Q: What is the target?

A: It is an Smr domain-containing protein from unclassified Gammaproteobacteria, possibly just one domain of it.

Q: The binder is a nanobody, and both chains are numbered sequentially.

Target: MKRFQERGIECLDLHGVRHHEVEEVVLDFCLSQQNFIPLKIICGNSKKMIDLCEKSLNNSEITYQMQRYGIILITKI

Starting nanobody: QVQLQESGGGVVGPGGSLRLACAFSGRTSGILVSAWFRQTPGEERDFVAAILSSSGYESYGDFVEGRFTITRDNAKNTVNLQMNFLKPEDTADYYCAAIATTSSGKNYLYWGQGTQVTVSS

A model of the two together, with the target as the first chain:
Amino acid sequence: MKRFQERGIECLDLHGVRHHEVEEVVLDFCLSQQNFIPLKIICGNSKKMIDLCEKSLNNSEITYQMQRYGIILITKI
Amino acid sequence: QVQLQESGGGVVGPGGSLRLACAFSGRTSGILVSAWFRQTPGEERDFVAAILSSSGYESYGDFVEGRFTITRDNAKNTVNLQMNFLKPEDTADYYCAAIATTSSGKNYLYWGQGTQVTVSS
Repeated sequence: MKRFQERGIECLDLHGVRHHEVEEVVLDFCLSQQNFIPLKIICGNSKKMIDLCEKSLNNSEITYQMQRYGIILITKI
Repeated sequence: QVQLQESGGGVVGPGGSLRLACAFSGRTSGILVSAWFRQTPGEERDFVAAILSSSGYESYGDFVEGRFTITRDNAKNTVNLQMNFLKPEDTADYYCAAIATTSSGKNYLYWGQGTQVTVSS
């Protein structure tokens, strides 16, 4: 995975993250960066990766919106 | 489902070291993320460090600058924070936290009670 800042927004790129690790990676990002909302998660063009990320956020009651396919914007933690 | 208890806080001079421990009890098999935060009065909690249960990946707040190390001891069910080269600005209440999955599949954030670290000359 990669973490970087783009135009003042903290970003997490899930490329290369194993499916069974997605939940903990997403939750660590949200927890560690919660003071810097909005946050961005880049899932790519993979329906499976998008589903895993959304499931993780929903199970944790984290508010997000799909900015566009494969790009999730975290708006409330 | 998970209880957290911090220990190891105290008073130390600048440049000194402390080792904080967080003991987990209850349902510890569902822990996904273990973390440390700190808080000074009137401010929001600051992220200090986290360790991921499956991968062992470690993350740190920018202010740590390589001075702290988070480790997990599965045999003792603890998460430890080794704090070196302490500065007066590290003075804060330090809180252990964990994100854990319940039997319902929902994730919850659990907090400890805090342990005070005071760095004074």

Where do they meet?

A: Mainly along two target helices. One carries the acidic Glu23, Glu24 and Asp28 beside the hydrophobic Leu27 and Leu31; the other presents Asn59 and Ser60. Every structure and every gain, loss or tie here is computed rather than measured. Each mutant is built from and compared with the reference, the best design so far.

Q: What happens with S55K in CDR2 and G105W in CDR3?

A: The mutant is predicted to bind worse. Lys55 reaches the target's Glu21 but nears its like-charged Arg18, while Trp105 loses glycine's backbone hydrogen bond to the target's Asn59. Neither replacement can be blamed alone.

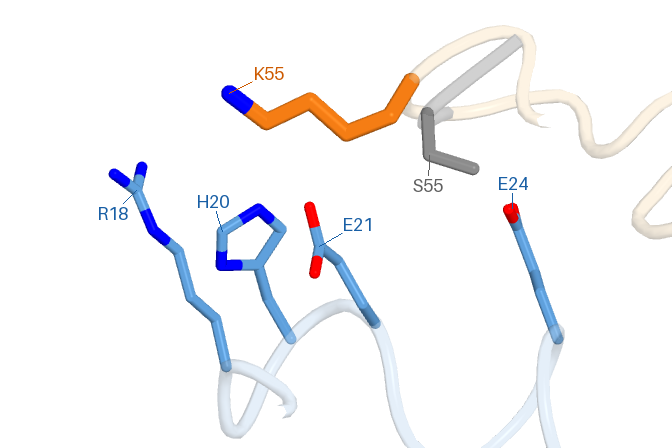
S55K near the target's Arg18, Glu21 and Glu24, with the old side chain gray, the new one orange and target residues blue. These views use one predicted model apiece and draw its polar contacts as dashes; only those that persist from model to model count as bonds in the text.

Q: And S53R with S59M, both in CDR2?

A: This pair scores below the reference. Arg53 lacks serine's backbone hydrogen bond to the target's Glu24, and Met59 trades a hydrogen bond to Asp28 for contact with Arg3. Either loss may matter on this acidic helix.

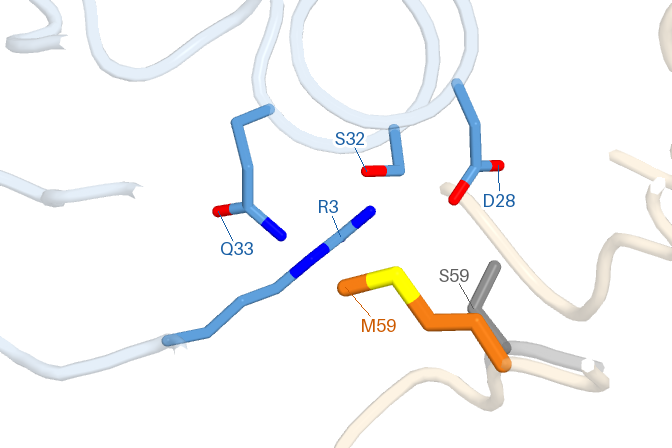
S59M beside the target's Arg3, Asp28 and Ser32.

Q: What about L52M and S54T in the same loop?

A: The mutant is predicted to bind better and becomes the reference. Flexible Met52 keeps leucine's contacts with the target's Glu24, Val25 and Asp28 and also reaches Met1. Thr54 adds a side-chain hydrogen bond to Glu24, although the binder's Ser53 loses its backbone bond there. The credit cannot be divided.

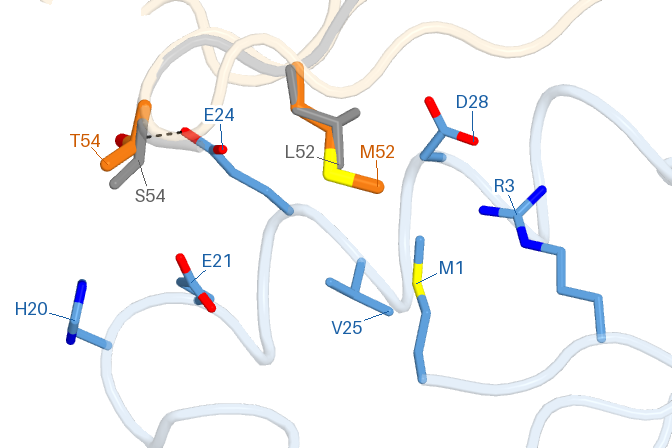
L52M and S54T with the target's Met1, Glu24, Val25 and Asp28.

Q: How does G105L fare?

A: It scores level with the reference and is not kept. In this design glycine and leucine alike only graze the target's Asn59, so the added bulk apparently finds little to hold.

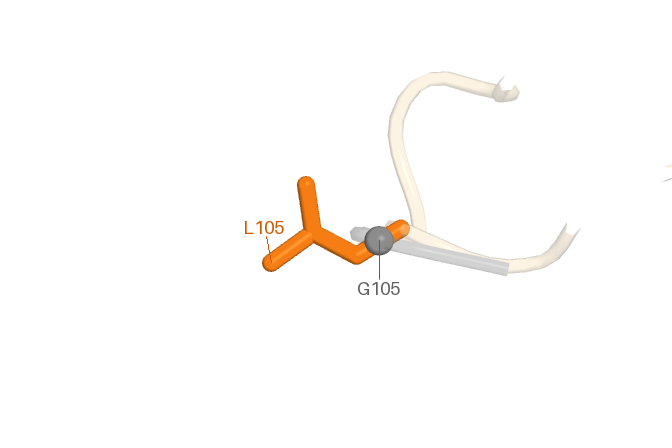
G105L, with no target residue close enough to be drawn.

Q: What does S59E do?

A: Predicted binding is about unchanged, so the reference stands. Serine's hydrogen bond to the target's Asp28 gives way to a salt bridge with Arg3 and a hydrogen bond to Ser32. Glutamate also puts negative charge near Asp28, which may offset those gains.

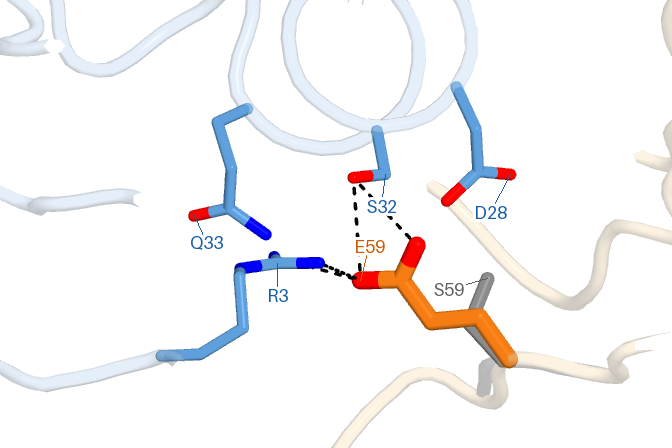
S59E among the target's Arg3, Asp28 and Ser32.

Q: And S55K paired with G105P?

A: By the model, the mutant is about as likely to bind, and it is set aside. Lys55 rests against the target's Glu21, while Pro105 touches Asn59 and makes a backbone hydrogen bond to it. The contacts do not explain why this brings no gain.

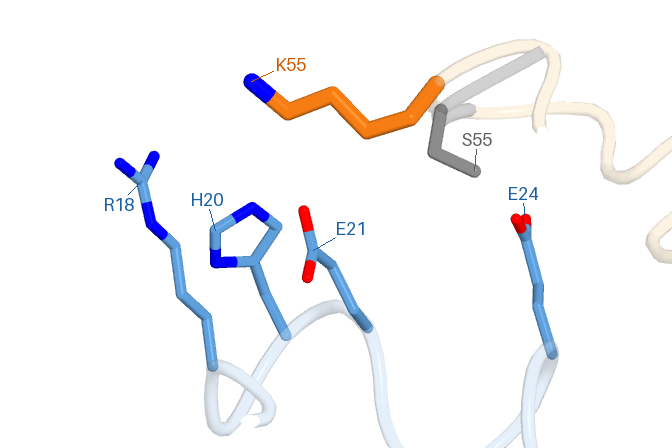
S55K near the target's Arg18, Glu21 and Glu24.

Q: What comes of M52R with S59L?

A: The pair ties with the reference, which stays. Arg52 forms a salt bridge with the target's Asp28 but loses Met1 and approaches the positive Arg3. Leu59 touches Arg3 but cannot keep serine's hydrogen bond to Asp28. Gains and losses plausibly cancel.

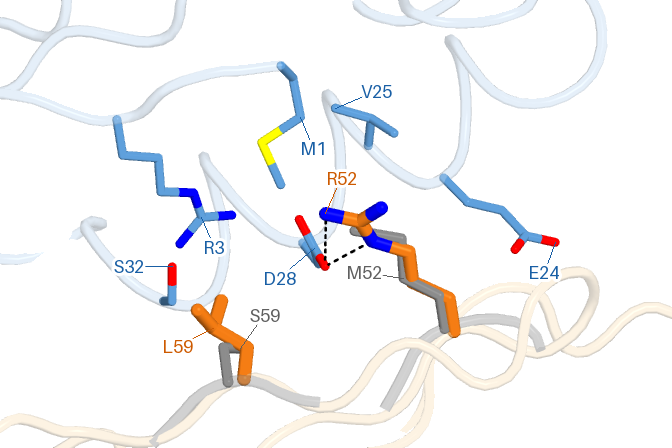
M52R and S59L with the target's Met1, Arg3, Glu24 and Asp28.

Q: What about S59D?

A: It is predicted to stabilize the complex and is carried forward. Like glutamate, Asp59 forms a salt bridge with the target's Arg3 and a hydrogen bond to Ser32, with Asp28's like charge nearby. Unlike glutamate, it also nestles against Asp28, suggesting that the shorter side chain fits better.

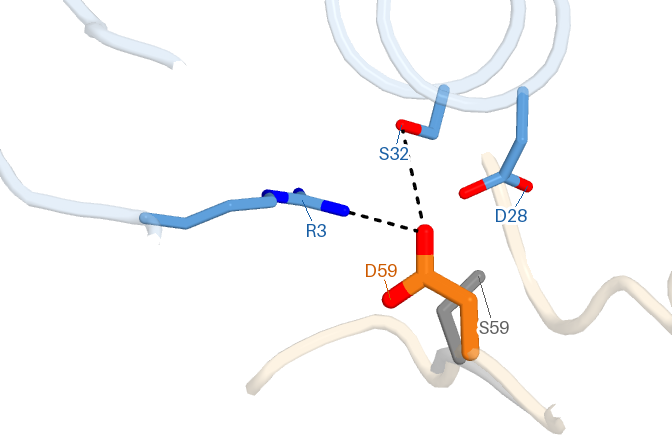
S59D among the target's Arg3, Asp28 and Ser32.

Q: How do D59N and N107F, in CDR2 and CDR3, compare?

A: Together they are predicted to bind worse. The binder's neutral Asn59 hydrogen-bonds to the target's Asp28 and Ser32 but forfeits the Arg3 salt bridge. Phe107 lies against Glu23 and Leu27, but its ring cannot make asparagine's hydrogen bonds to Glu23 and Ser60.

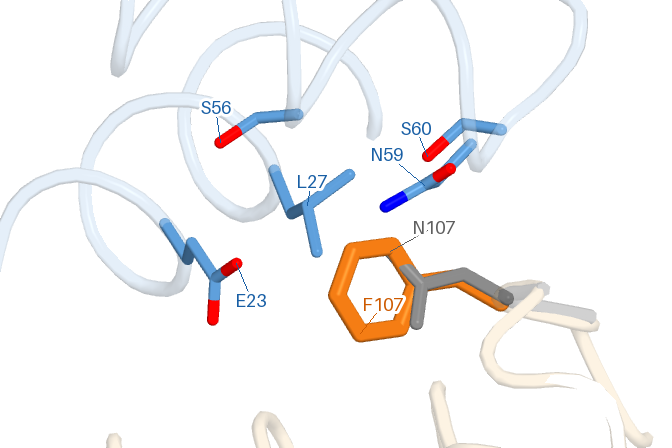
N107F beside the target's Glu23, Leu27, Asn59 and Ser60.

Q: And D59E with G105L?

A: This mutant scores below the reference. Glu59 keeps the salt bridge to the target's Arg3 but loses the close fit against Asp28. Leu105 drops the backbone hydrogen bond that glycine makes to the target's Asn59 in this reference. Both could contribute.

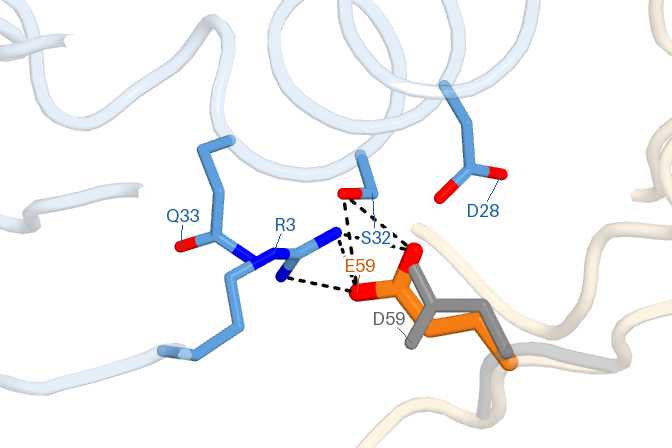
D59E among the target's Arg3, Asp28 and Ser32.

Q: What does N107R do by itself?

A: It is predicted to destabilize the complex. Arginine gains a salt bridge with the target's Glu23, but asparagine's hydrogen bond to Ser60 disappears, as does the binder's Gly105 backbone bond. A compact residue linking both helices seems worth more here than a charge pair.

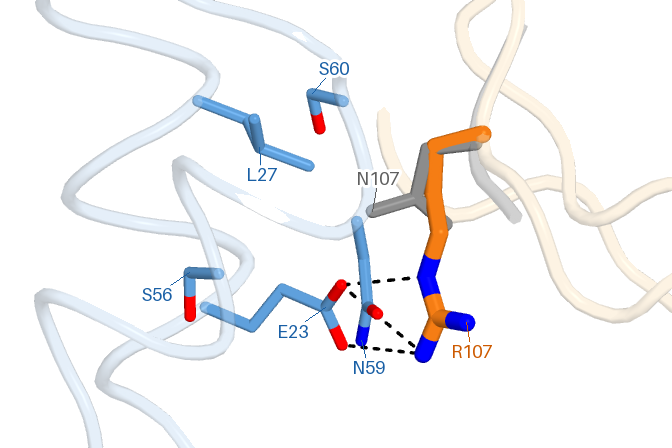
N107R beside the target's Glu23, Asn59 and Ser60.

Q: What about T54R with D59S?

A: The model makes this mutant less likely to bind. Arg54 reaches the backbone of the target's His20 but gives up threonine's side-chain bond to Glu24. Ser59 bonds to Asp28 in place of Arg3 and Ser32. The return to serine probably accounts for some of the drop.

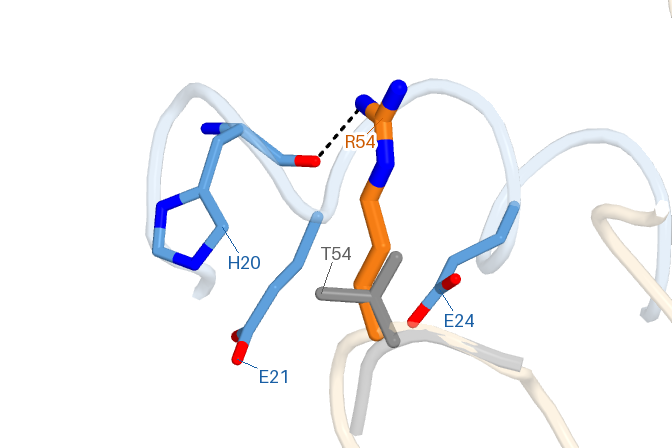
T54R near the target's His20, Glu21 and Glu24.

Q: And A50P in CDR2 with G105M?

A: The pair is predicted to bind far worse. Ala50 only skims the target's Asp28, yet with proline there the binder's Met52 loses Glu24, Val25 and Asp28. Proline restricts the backbone and may distort CDR2. Met105 also loses glycine's bond to the target's Asn59.

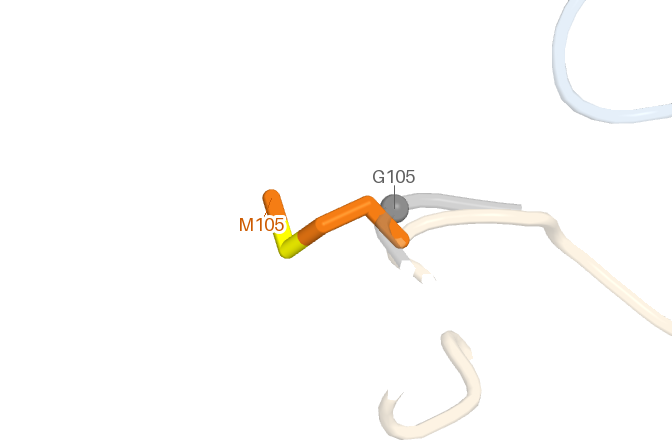
G105M, with no target residue near enough to be drawn.

Q: How do I99L and L109F in CDR3 fare?

A: They score far below the reference. Ile99 covers the target's Leu27 and Leu31, whereas Leu99 reaches only Leu27. Phe109 touches Leu31 as leucine did. The few lost contacts hardly explain so large a drop, but this hydrophobic patch may demand particular shapes.

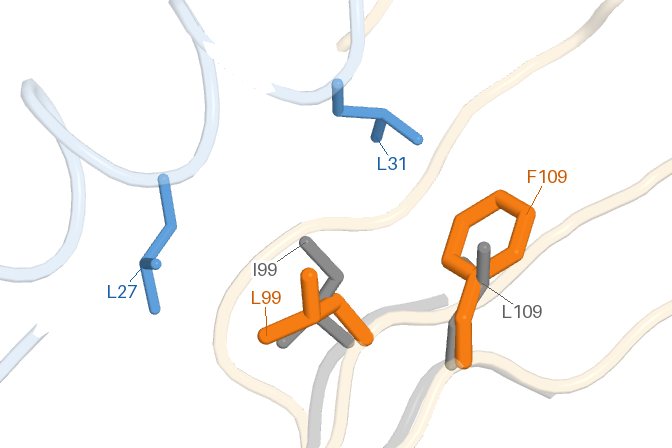
I99L and L109F facing the target's Leu27 and Leu31.

Q: What happens with D59S and N107K?

A: The mutant is predicted to bind worse. Lys107 forms a salt bridge with the target's Glu23 and bonds to the backbone of its Lys55, Ser56 and Asn58, but loses the hydrogen bond to Ser60. Ser59 gives up Arg3 and Ser32. The new bonds apparently do not repay the losses.

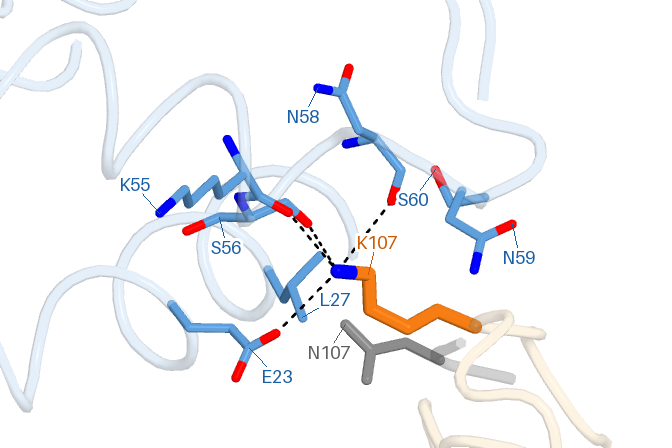
N107K with the target's Glu23, Lys55, Ser56, Asn58 and Ser60.

Q: And L32I in CDR1 with Y108R in CDR3?

A: By the model this mutant is more likely to bind, and it becomes the reference. Leu32 touches only the target's Glu23, while Ile32 spans Glu23, Glu24 and Leu27. Tyr108 has no lasting partner, but Arg108 forms a salt bridge with Glu61. Either or both may drive the gain.

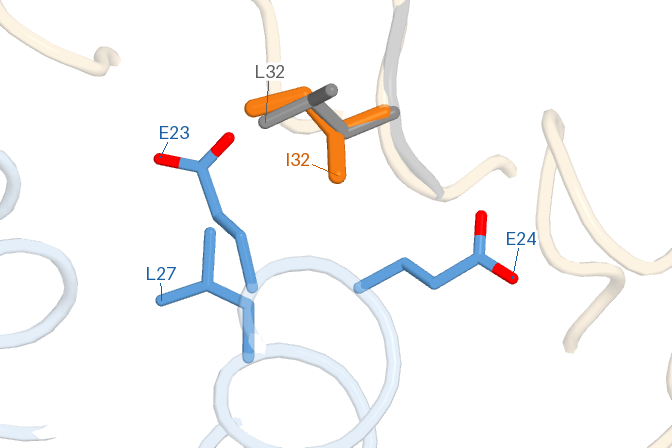
L32I against the target's Glu23, Glu24 and Leu27.

Q: What about A50Y and Y57V in CDR2?

A: The mutant scores far below the reference, and the model cannot place it reliably, so its contacts are unknown. Tyrosine may crowd the space alanine occupies near the target's Asp28, and valine may be too short to reach Met1 as Tyr57 does. Both ideas are conjecture.

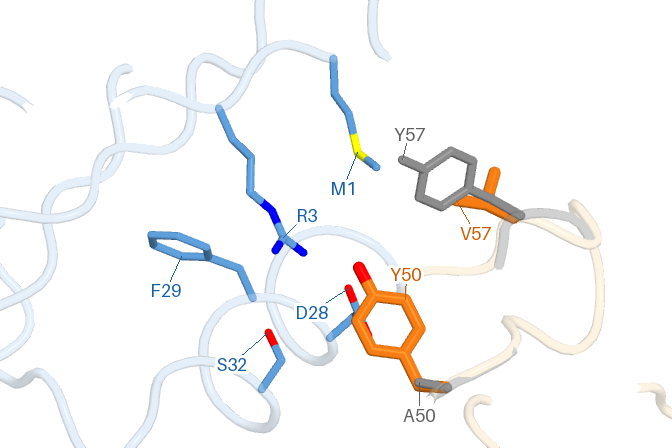
A50Y and Y57V laid onto the earlier design's pose, near the target's Met1, Arg3 and Asp28.

Q: What does K106Q in CDR3 do?

A: Predicted binding stays about the same, so lysine remains. Lys106 leans on the target's Asn59, while glutamine merely brushes Asn59 and Glu61, suggesting that this contact contributes little.

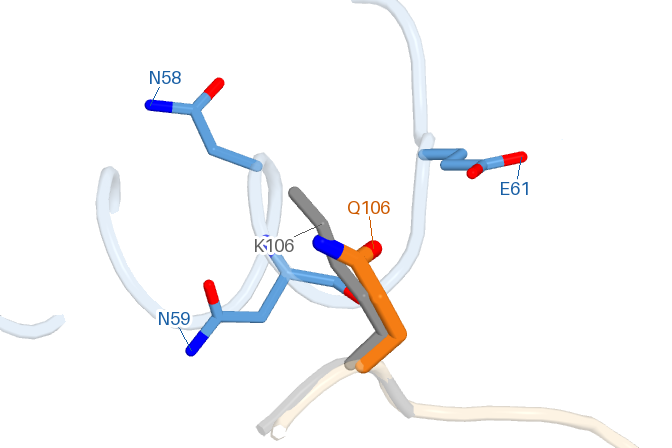
K106Q near the target's Asn58, Asn59 and Glu61.

Q: Which design comes out best?

A: The one carrying L32I, L52M, S54T, S59D and Y108R. It is predicted to bind far better than the starting nanobody, with a confidently modelled interface.

Final nanobody: QVQLQESGGGVVGPGGSLRLACAFSGRTSGIIVSAWFRQTPGEERDFVAAIMSTSGYEDYGDFVEGRFTITRDNAKNTVNLQMNFLKPEDTADYYCAAIATTSSGKNRLYWGQGTQVTVSS

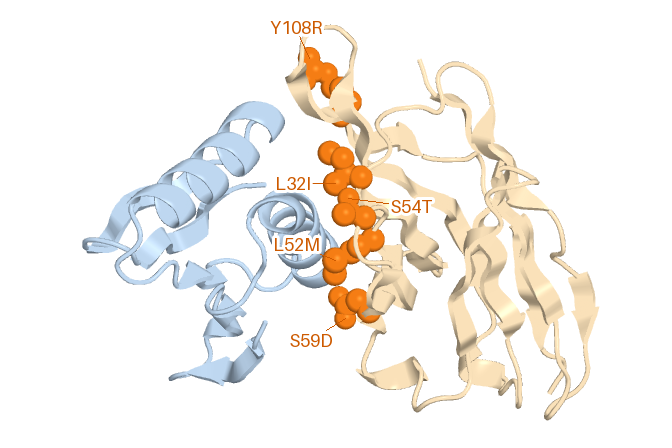
The final complex, with the target pale blue, the binder pale orange and side chains that differ from the start as orange spheres.

Q: What does this target want from a binder?

A: The predictions favor hydrophobic cover for the target's Leu27 and Leu31, supplied by the binder's Ile32, Phe37, Ile99 and Leu109, with Met52 lying across Val25. They favor small hydroxyl-bearing residues at binder positions 53 to 55 around the target's Glu24, and a compact Asn107 bonding to both Glu23 and Ser60. Charge suits specific places: a short acid at binder position 59 facing the target's Arg3 and, less certainly, Arg108 facing Glu61.

They argue against swapping Asn107 for a long basic residue merely to pair with Glu23, and enlarging Gly105 shows no benefit. Proline or tyrosine at binder position 50 and reshaping of positions 99 and 109 also look best avoided, although that evidence comes only from paired replacements.